# Changing an antibody Fv against a DUF503 domain-containing protein

The target is a bacterial DUF503 domain-containing protein: MVVGVLILELYIPDSGSLKGKRKEIKSIKDRLRSNFNVSVSEVDNQELWQRSSIGVAVAGSDVSQVKETIDKIESFVERNWAHLLLETRRELMNLGV

The starting Fv, with VH and VL each numbered sequentially, is: VH: QVQLVQSGAEVKKPGASVKVSCKASGYGSTVNSLNWVRQAPGQGLEWMGWIMLNSNIADYAQKVQGRVTMTADTSTSTAYMDLRSLRSDDTAVYYCARRNRGLPRQLGLVWGQGTTVTVSS VL: DIVMTQTPLSLSVTPGQPASISCKSSQSLLISEGFSLLYWYLQKPGQPPQLLIYEASNRFSGVPDRFSGSGSGTDFTLKISRVEAEDVGIYYCMQFLQYPLTFGQGTKVEIK

Predicted complex (target, then binder):
């Protein structure tokens, strides 16, 4: 089993309210879950410089399949939220199961 | 910062193809995607498509769907736009452009110098 | 697709006089963070477009303060308080809310 993690570093400028930020993050998480077979969570609650981090976890049968899914997720994020996206990081782990 | 340097001018006949290159230099790990935009003489700007540089996943404008292929070579940080079955109305300056991802990241597009493609009989 | 409409398409200005360019989008460019994803570019003769204004109202670094952007949602304005000879070119608005990226038709600014 291979597990891939994609970390999305987002800049969410001053929204005027904490509720507005939560709604945007929730929308992103919901759309990722609805378009991909993934686990999605906020992985770092940094309020410094209005940043948020979203973690996306993908499981698959081999490295190739997991990498392909992560590539598609990154493309989807660029297509929809490029204006928020600071950077992405990824890591793939082969667990042998 | 990242600079976008494009290949030189091309003169083609109708029915031929052209492959324009765009190299990202001044390199950082933050160059993820590239847009292609063209401008016919005396006309406005027309978006042609975009490519994710690391995956070669691309989306094309409906008007050029089927005639264009966008590719990238991450080892050279170079993207390519291949336009086939050229017509005289494909005569234009072709730009590559990327989203500016510096801080603040909301700065819009940064453009290459442009590549003139002339299609004439 | 989001249609961007610029007016006027051509503007002839006496040096030192103000100029104003309108851009309207077919749908709101306002995001939940309270910004409009509207950008202004100047294309000087023989050059690629260069950024003037980002997110409707913010001047890019090095852009003279005689340039200002305003508006929100669907209606946007670029103003030049005193037009100079170096301001000649074609001005474009662009939306970056969604793909396909779309541009206004351009406004050619000339000195008379």
């Amino acid at each position: 089993m291979v597990v891939g993690v994609l970390i999305l570093e987002l800049y969410i400028p001053d929204s005027g309210s904490l509720k507005g930020k939560r709604k945007e993050i929730k929308s992103i998480k919901d759309r990722l879950r609805s378009n991909f077979n993934v686990s999605v969570s906020e992985v770092d609650n940094q309020e410094l410089w209005q940043r948020s981090s979203i973690g996306v976890a993908v499981a698959g049968s081999d490295v190739s399949q997991v990498k392909e899914t992560i590539d598609k997720i990154e493309s989807f994020v660029e297509r929809n939220w490029a204006h928020l996206l600071l950077e992405t990081r990824r890591e793939l782990m082969n667990l042998g199961v | 910062q990242v600079q976008l340097v494009q290949s030189g001018a091309e003169v083609k006949k109708p029915g031929a193809s052209v492959k324009v290159s765009c190299k990202a230099s001044g390199y950082g790990s933050t160059v993820n995607s590239l847009n292609w935009v063209r401008q016919a003489p005396g006309q406005g700007l027309e978006w042609m498509g975009w490519i994710m540089l690391n995956s070669n996943i691309a989306d094309y404008a409906q008007k050029v769907q089927g005639r264009v292929t966008m590719t990238a070579d991450t080892s050279t940080s170079t993207a390519y736009m291949d336009l086939r079955s050229l017509r005289s109305d494909d005569t234009a300056v072709y730009y590559c452009a990327r989203r500016n991802r510096g801080l603040p990241r909301q700065l819009g597009l940064v453009w290459g110098q442009g590549t003139t493609v002339t299609v004439s009989s | 697709d989001i249609v961007m409409t610029q007016t006027p398409l051509s503007l002839s200005v006496t040096p030192g006089q103000p100029a104003s360019i309108s851009c309207k989008s077919s749908q709101s460019l306002l995001i939940s963070e309270g910004f409009s994803l509207l950008y202004w570019y100047l294309q000087k003769p023989g050059q690629p477009p260069q950024l003037l204004i980002y997110e409707a109202s913010n001047r890019f670094s090095g852009v003279p303060d005689r340039f200002s952007g305003s508006g929100s949602g669907t209606d946007f304005t670029l103003k030049i308080s005193r037009v100079e000879a170096e301001d000649v070119g074609i001005y474009y608005c662009m939306q970056f809310l969604q793909y396909p990226l779309t541009f206004g038709q351009g406004t050619k600014v000339e000195i008379k």

All structures and binding outcomes here are computed predictions, not laboratory measurements.

1. Does VH I57D make the Fv stick better to the target? Yes, predicted binding improves greatly. In CDR-H2, Ile57 lies against the target's Asp71, Lys72 and Ser75, a polar stretch of helix. Asp57 forms salt bridges with target Lys72 and Arg79 and a hydrogen bond to Ser75, so a small acidic group seems to suit this surface better than a hydrocarbon. VH Arg101 loses its salt bridge to target Glu78 along the way. This design becomes the template, the best so far, on which further changes are made.

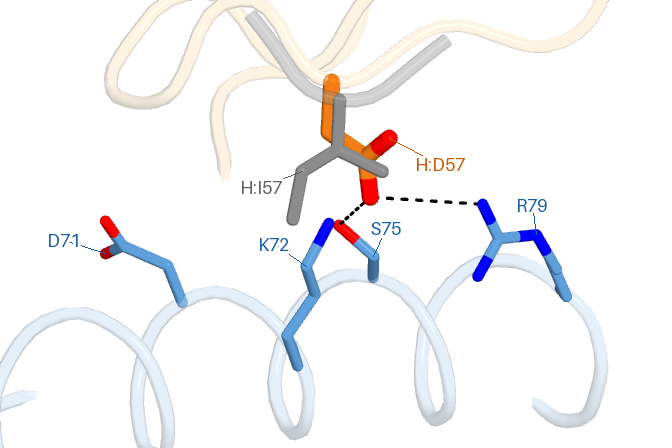
VH I57D beside target Asp71, Lys72, Ser75 and Arg79, with the old side chain gray, the new one orange and target residues blue. Dashes in these pictures mark polar contacts in a single prediction; the text follows the consensus of the predictions, so the two can differ.

2. True or false: the VH V31I design and the template bind about equally? False; the design is predicted to bind worse. Val31 in CDR-H1 only grazes target Glu78, Leu85, Leu86 and Glu87, and Ile31 keeps no lasting contact. The extra carbon may fit poorly, though such light contacts explain little. Val31 stays.

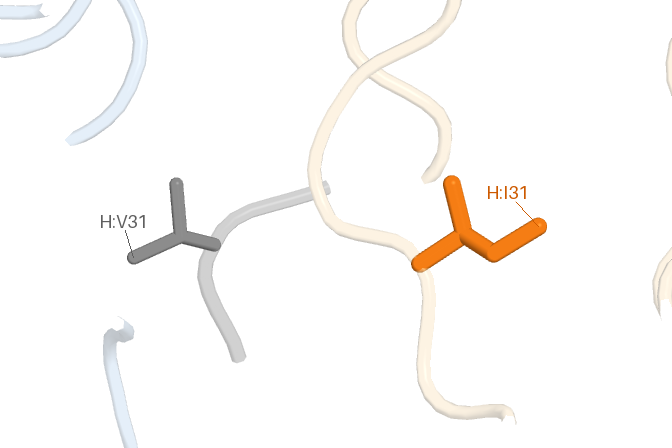
VH V31I, with the old binder laid onto the new pose and no target residue near enough to draw.

3. Would you keep or drop VH V31P + VH R99G + VL G34P? Drop it; modelled binding suffers. Arg99 in CDR-H3 forms a salt bridge with target Glu78 and rests on Ala82, and glycine does neither. VH Pro31 gives up valine's faint contacts, while VL position 34 has no stable contact either way. The lost salt bridge is a plausible cause, but either proline could also distort its loop.

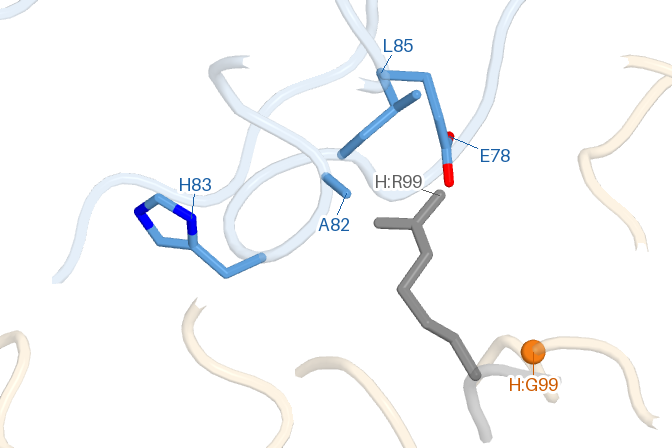
VH R99G with target Glu78, Ala82, His83 and Leu85.

4. What happens to binding with VH R101S? It is predicted to improve. The long Arg101 of CDR-H3 only brushes target Leu85 and Leu86, whereas Ser101 sits against Leu86 and hydrogen-bonds to its backbone. VH Gln106 also gains a hydrogen bond to the backbone of target Ala82. A short polar side chain probably lets the loop settle closer. This design is the new template.

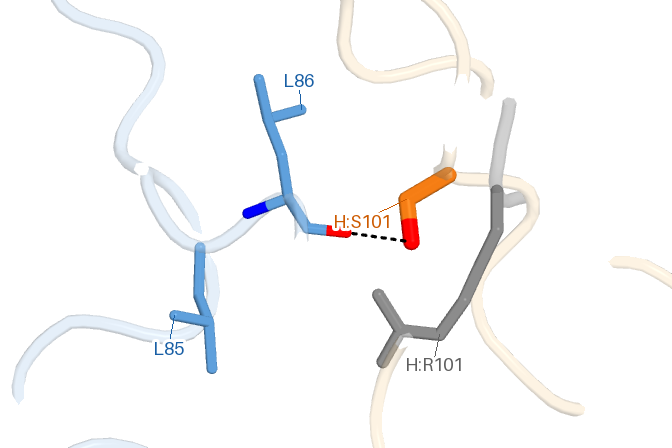
VH R101S beside target Leu85 and Leu86.

5. Does VH R99L + VH S101Y + VL I31F raise, lower or preserve binding? It lowers predicted binding sharply. VH Leu99 still meets target Ala82 but cannot pair with Glu78. VH Tyr101 hydrogen-bonds to that glutamate instead of the Leu86 backbone, and VL position 31 shifts from target Pro13 to His83 and Leu84. VH Thr30 and Asn32 also lose hydrogen bonds to the target. The new contacts apparently cannot replace this polar network, though no single change can be blamed. The template stands.

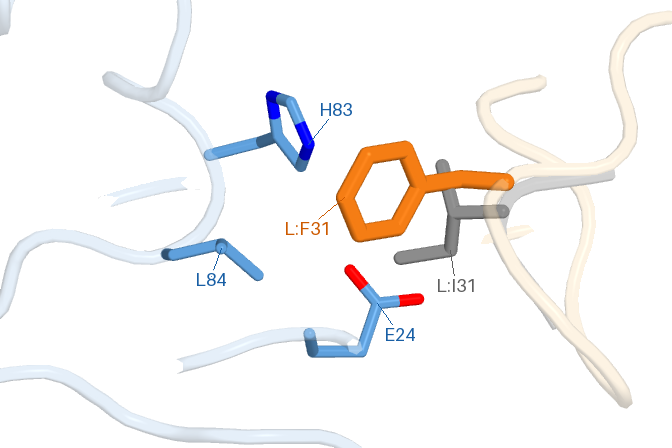
VL I31F with target Glu24, His83 and Leu84, the old binder laid onto the new pose.

6. Is VH W50F + VH M52F + VH N54F worth pursuing? No, it is predicted to bind far worse. In CDR-H2, Trp50 and Met52 together cover target Glu74, Ser75, Glu78 and Arg79, while Asn54 hydrogen-bonds to Glu74. With three phenylalanines the Fv docks differently, placing Phe50 and Phe52 against target Tyr11 and Leu86. The original trio, which is retained, seems to help hold the Fv on the helix.

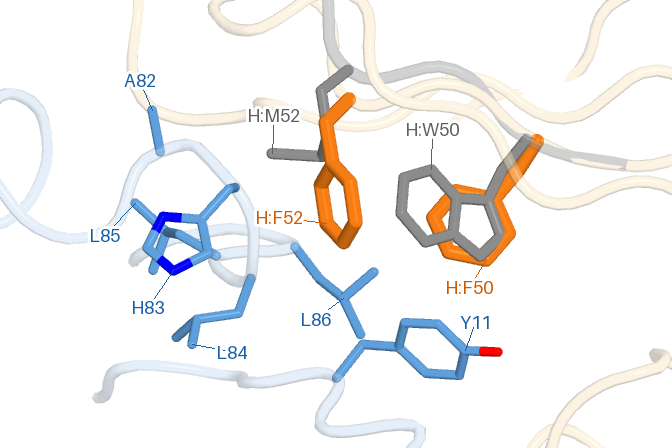
VH W50F + VH M52F with target Tyr11 and Ala82 through Leu86, the old binder laid onto the new pose.

7. Does VH R105H help the Fv hold the target? No, computed binding stays roughly where it is. Arg105 in CDR-H3 lies against target Tyr11 and hydrogen-bonds to it, while the shorter histidine only skims Tyr11 and Leu86. The arginine's contact therefore appears dispensable. The template does not change.

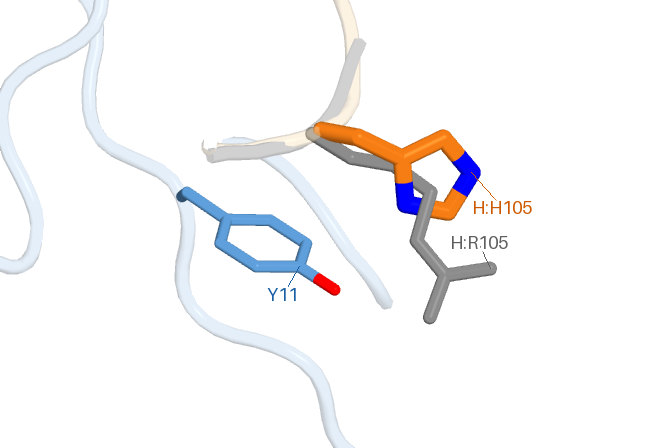
VH R105H beside target Tyr11.

8. Is it true that the VL L97F design and the template bind about equally? True, according to the prediction. Position 97 in CDR-L3 hydrogen-bonds to target His83 through its own backbone, which either residue can do. Leucine's additional packing against His83 is lost at no evident cost. Leu97 remains.

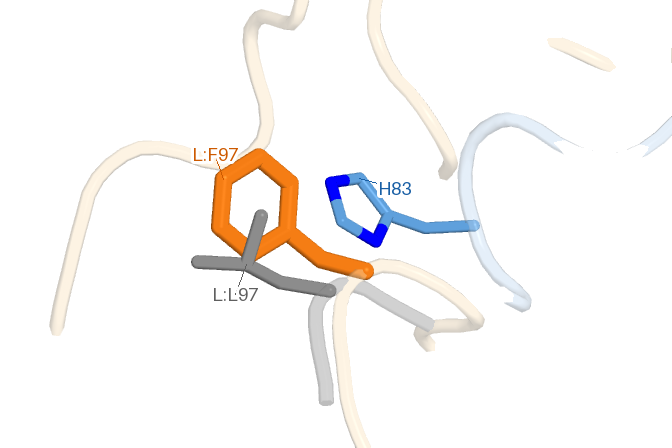
VL L97F beside target His83.

9. Should VL E33Y be kept or dropped? Drop it; predicted binding suffers. Glu33 in CDR-L1 makes a backbone hydrogen bond to target Ser15. Tyr33 instead spreads over target Ile12, Pro13, Lys21, Glu24 and Leu84, while VH Gln106 loses its hydrogen bond to the backbone of target Leu85. Making room for the ring may disturb the fit elsewhere, so touching more residues need not help.

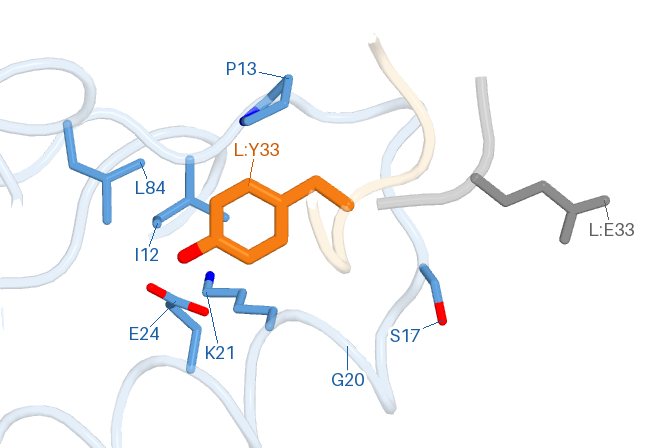
VL E33Y with target Ile12, Pro13, Lys21, Glu24 and Leu84, the old binder laid onto the new pose.

10. What happens if we go with VH L103N + VH R105H + VL L37M? Modelled binding improves. In CDR-H3, Leu103 hardly reaches target Arg51 and Leu86, whereas Asn103 hydrogen-bonds to Arg51. VH His105 loosens the contact with target Tyr11, and VL Met37 rests on target His83 as leucine does. VH Asp57 loses its salt bridge to target Arg79, and VH Gln106 its bond to the His83 backbone. R105H alone is neutral in design 7, which points to the other changes or to the combination. All three enter the template.

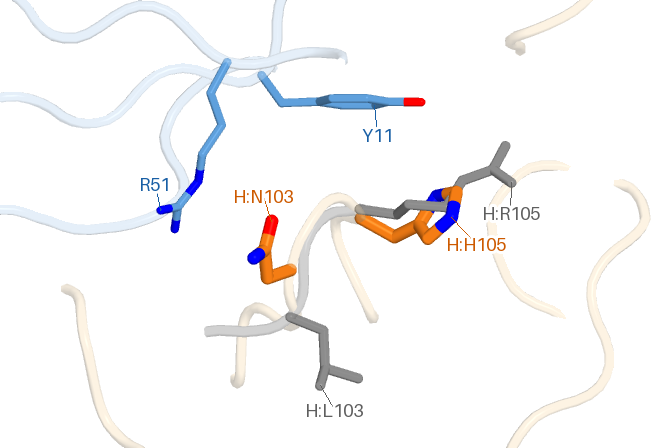
VH L103N + VH R105H with target Tyr11 and Arg51.

11. Does VH D57W raise, lower or preserve binding? It lowers predicted binding greatly. In the template, Asp57 sits against target Ser75 and hydrogen-bonds to it. With tryptophan the Fv cannot be placed reliably, so there are no new contacts to interpret. Since isoleucine also fares much worse than aspartate here, the site probably prefers a small polar or acidic residue. Asp57 stays.

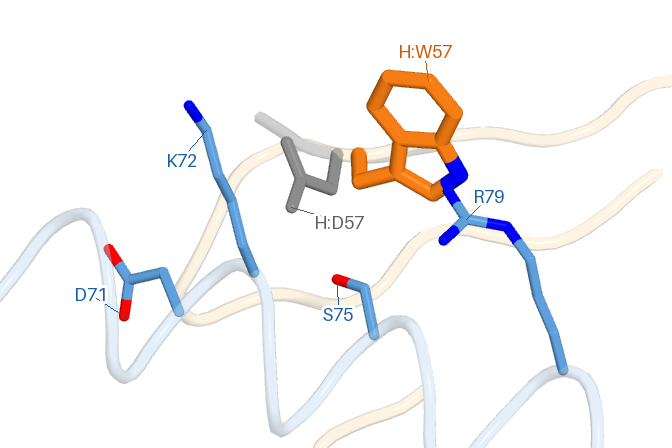
VH D57W laid onto the earlier design's pose, with target Asp71, Lys72, Ser75 and Arg79.

12. Is VH N103D worth pursuing? Not for binding, which is predicted to be about unchanged. Although aspartate could in principle pair with target Arg51, it gives up asparagine's hydrogen bond there and leans on target Leu48. VH Gln106 gains contacts with target His83 and Leu86, while VH Arg99 loses its bond to the Ala82 backbone. Either these shifts balance or the Arg51 bond matters little. The template keeps Asn103.

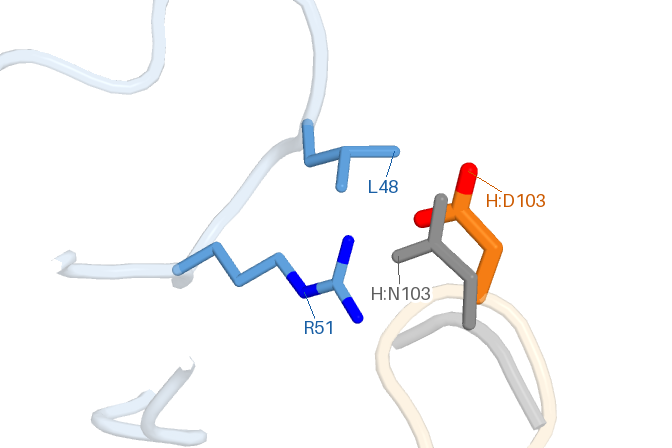
VH N103D with target Leu48 and Arg51.

13. Does VL F35Y make the Fv stick better? No, predicted binding hardly moves. Both rings at this CDR-L1 position rest on target Pro13, and the tyrosine hydroxyl adds a hydrogen bond to target Gln50. VH Asn32 and Ser101 gain hydrogen bonds too. Such bonds may only repay the cost of taking polar groups out of water. Phe35 remains.

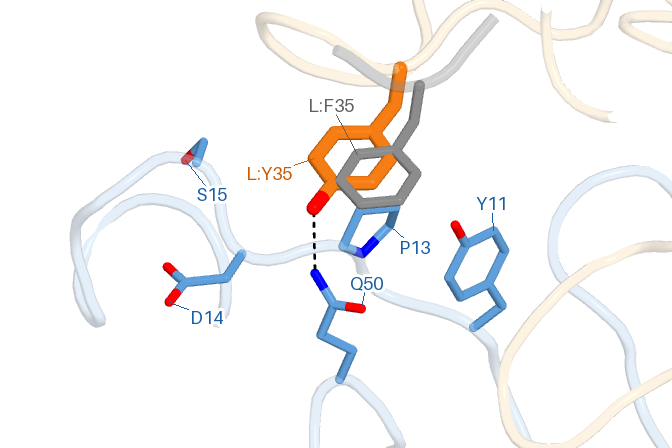
VL F35Y among target Tyr11, Pro13, Asp14, Ser15 and Gln50.

14. True or false: the VL F35N design binds about as well as the template? True; their computed binding is similar. The smaller, polar Asn35 still touches target Pro13, although VH Val31 loses contact with target Glu87. An aromatic ring thus seems unnecessary at VL position 35. The change is not carried forward.

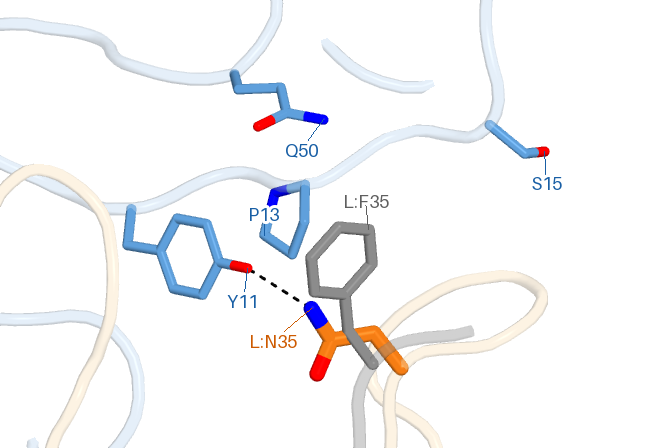
VL F35N with target Tyr11, Pro13, Ser15 and Gln50.

15. Would you keep VH R99Y or drop it? Drop it; predicted binding suffers badly. Tyrosine stays against target Ala82 but loses arginine's salt bridge to Glu78 and hydrogen bond to the Ala82 backbone. VH Thr30 also comes away from the target strand at Leu86 through Thr88, although VH Asp57 regains its salt bridge to target Arg79. This single change supports what designs 3 and 5 suggest: VH position 99 probably needs a positive charge that reaches target Glu78.

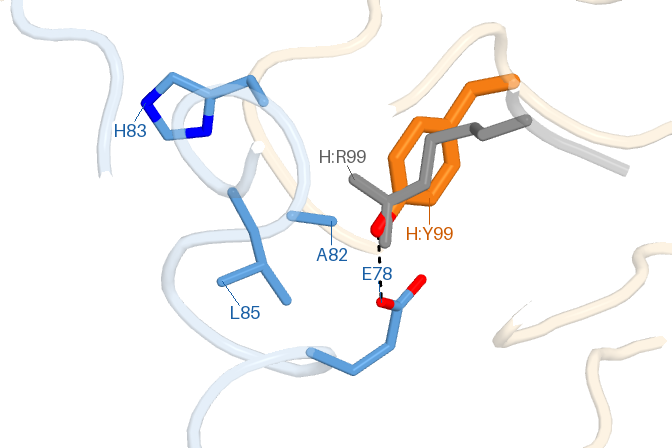
VH R99Y with target Glu78, Ala82, His83 and Leu85.

16. What happens to binding with VH N54L + VL F35N + VL Q98E? Very little, by the prediction. VH Leu54 trades asparagine's hydrogen bond to target Glu74 for a backbone bond to Lys67 and packing against Arg90. VL Asn35 stays on target Pro13 and hydrogen-bonds to Tyr11, while VL position 98 has no lasting contact in either form. Gains and losses may cancel, and the template stands.

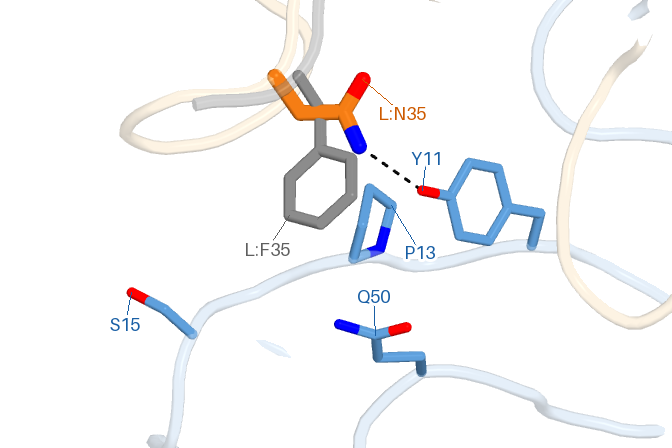
VL F35N beside target Tyr11, Pro13, Ser15 and Gln50.

17. Does VH S101D + VH Q106S + VL Y99E raise, lower or preserve binding? It lowers modelled binding steeply. In the template, VH Ser101 touches target Leu86, VH Gln106 hydrogen-bonds to the backbone of target Ala82 and Leu85, and VL Tyr99 lies over target Glu78 and Ala82, hydrogen-bonding to the glutamate. The new design yields no trustworthy arrangement of the complex. Added acids may repel target Glu78, and serine may be too short to replace glutamine, but these effects cannot be separated. None of the changes is kept.

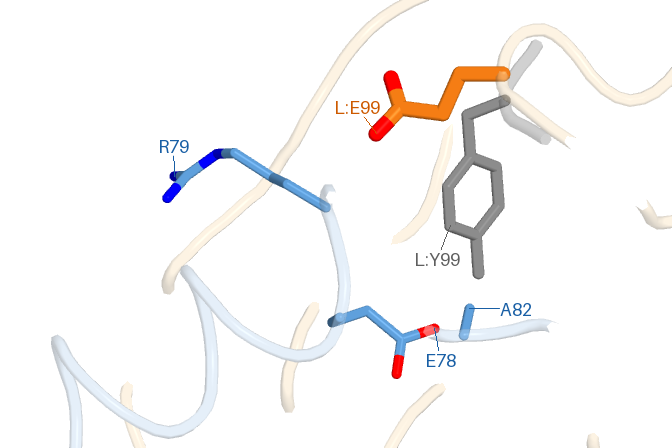
VL Y99E laid onto the earlier design's pose, with target Glu78, Arg79 and Ala82.

The best overall is design 10, which is predicted to bind far better than the start. It carries VH I57D + VH R101S + VH L103N + VH R105H + VL L37M, and its sequence is: VH: QVQLVQSGAEVKKPGASVKVSCKASGYGSTVNSLNWVRQAPGQGLEWMGWIMLNSNDADYAQKVQGRVTMTADTSTSTAYMDLRSLRSDDTAVYYCARRNSGNPHQLGLVWGQGTTVTVSS VL: DIVMTQTPLSLSVTPGQPASISCKSSQSLLISEGFSMLYWYLQKPGQPPQLLIYEASNRFSGVPDRFSGSGSGTDFTLKISRVEAEDVGIYYCMQFLQYPLTFGQGTKVEIK

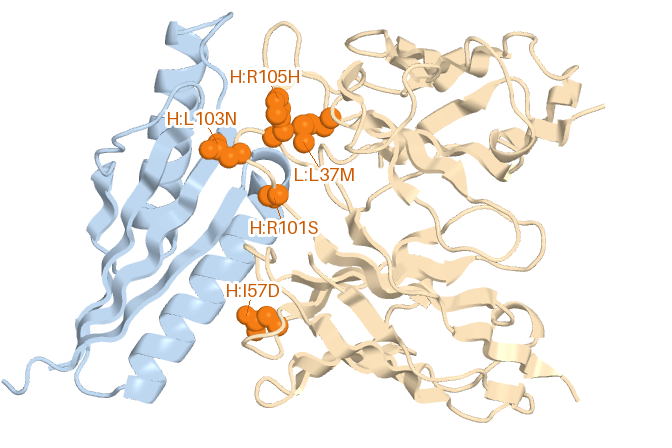
The final complex, with the target pale blue, the binder pale orange and side chains that differ from the start as orange spheres.

The predictions favor a binder that meets the target helix around Glu78 with complementary polar groups. VH Arg99 supplies the positive charge, VH Ser33 and VL Tyr99 add hydrogen bonds, and VH Trp50 and Met52 cover the neighboring surface. Further along, the preferred residue at VH 57 is a small aspartate beside target Ser75, while VH Asp59 pairs with target Arg79.

Along target Ala82 through Thr88, the favored design bonds to the backbone through VH Thr30 and Gln106, with compact side chains nearby: valine at VH 31 and serine at VH 101. VH Asn103, VH His105 and VL Met37 are favored as a group. There is some latitude at VH 103 and 105 and at VL 35 and 97, where the single changes tried leave predicted binding about level.

The predictions argue against removing the charge at VH 99, placing hydrophobic bulk at VH 57, or putting tyrosine at VL 33. They also disfavor, as combinations, filling CDR-H2 with phenylalanines and adding acids near target Glu78 while shortening VH Gln106.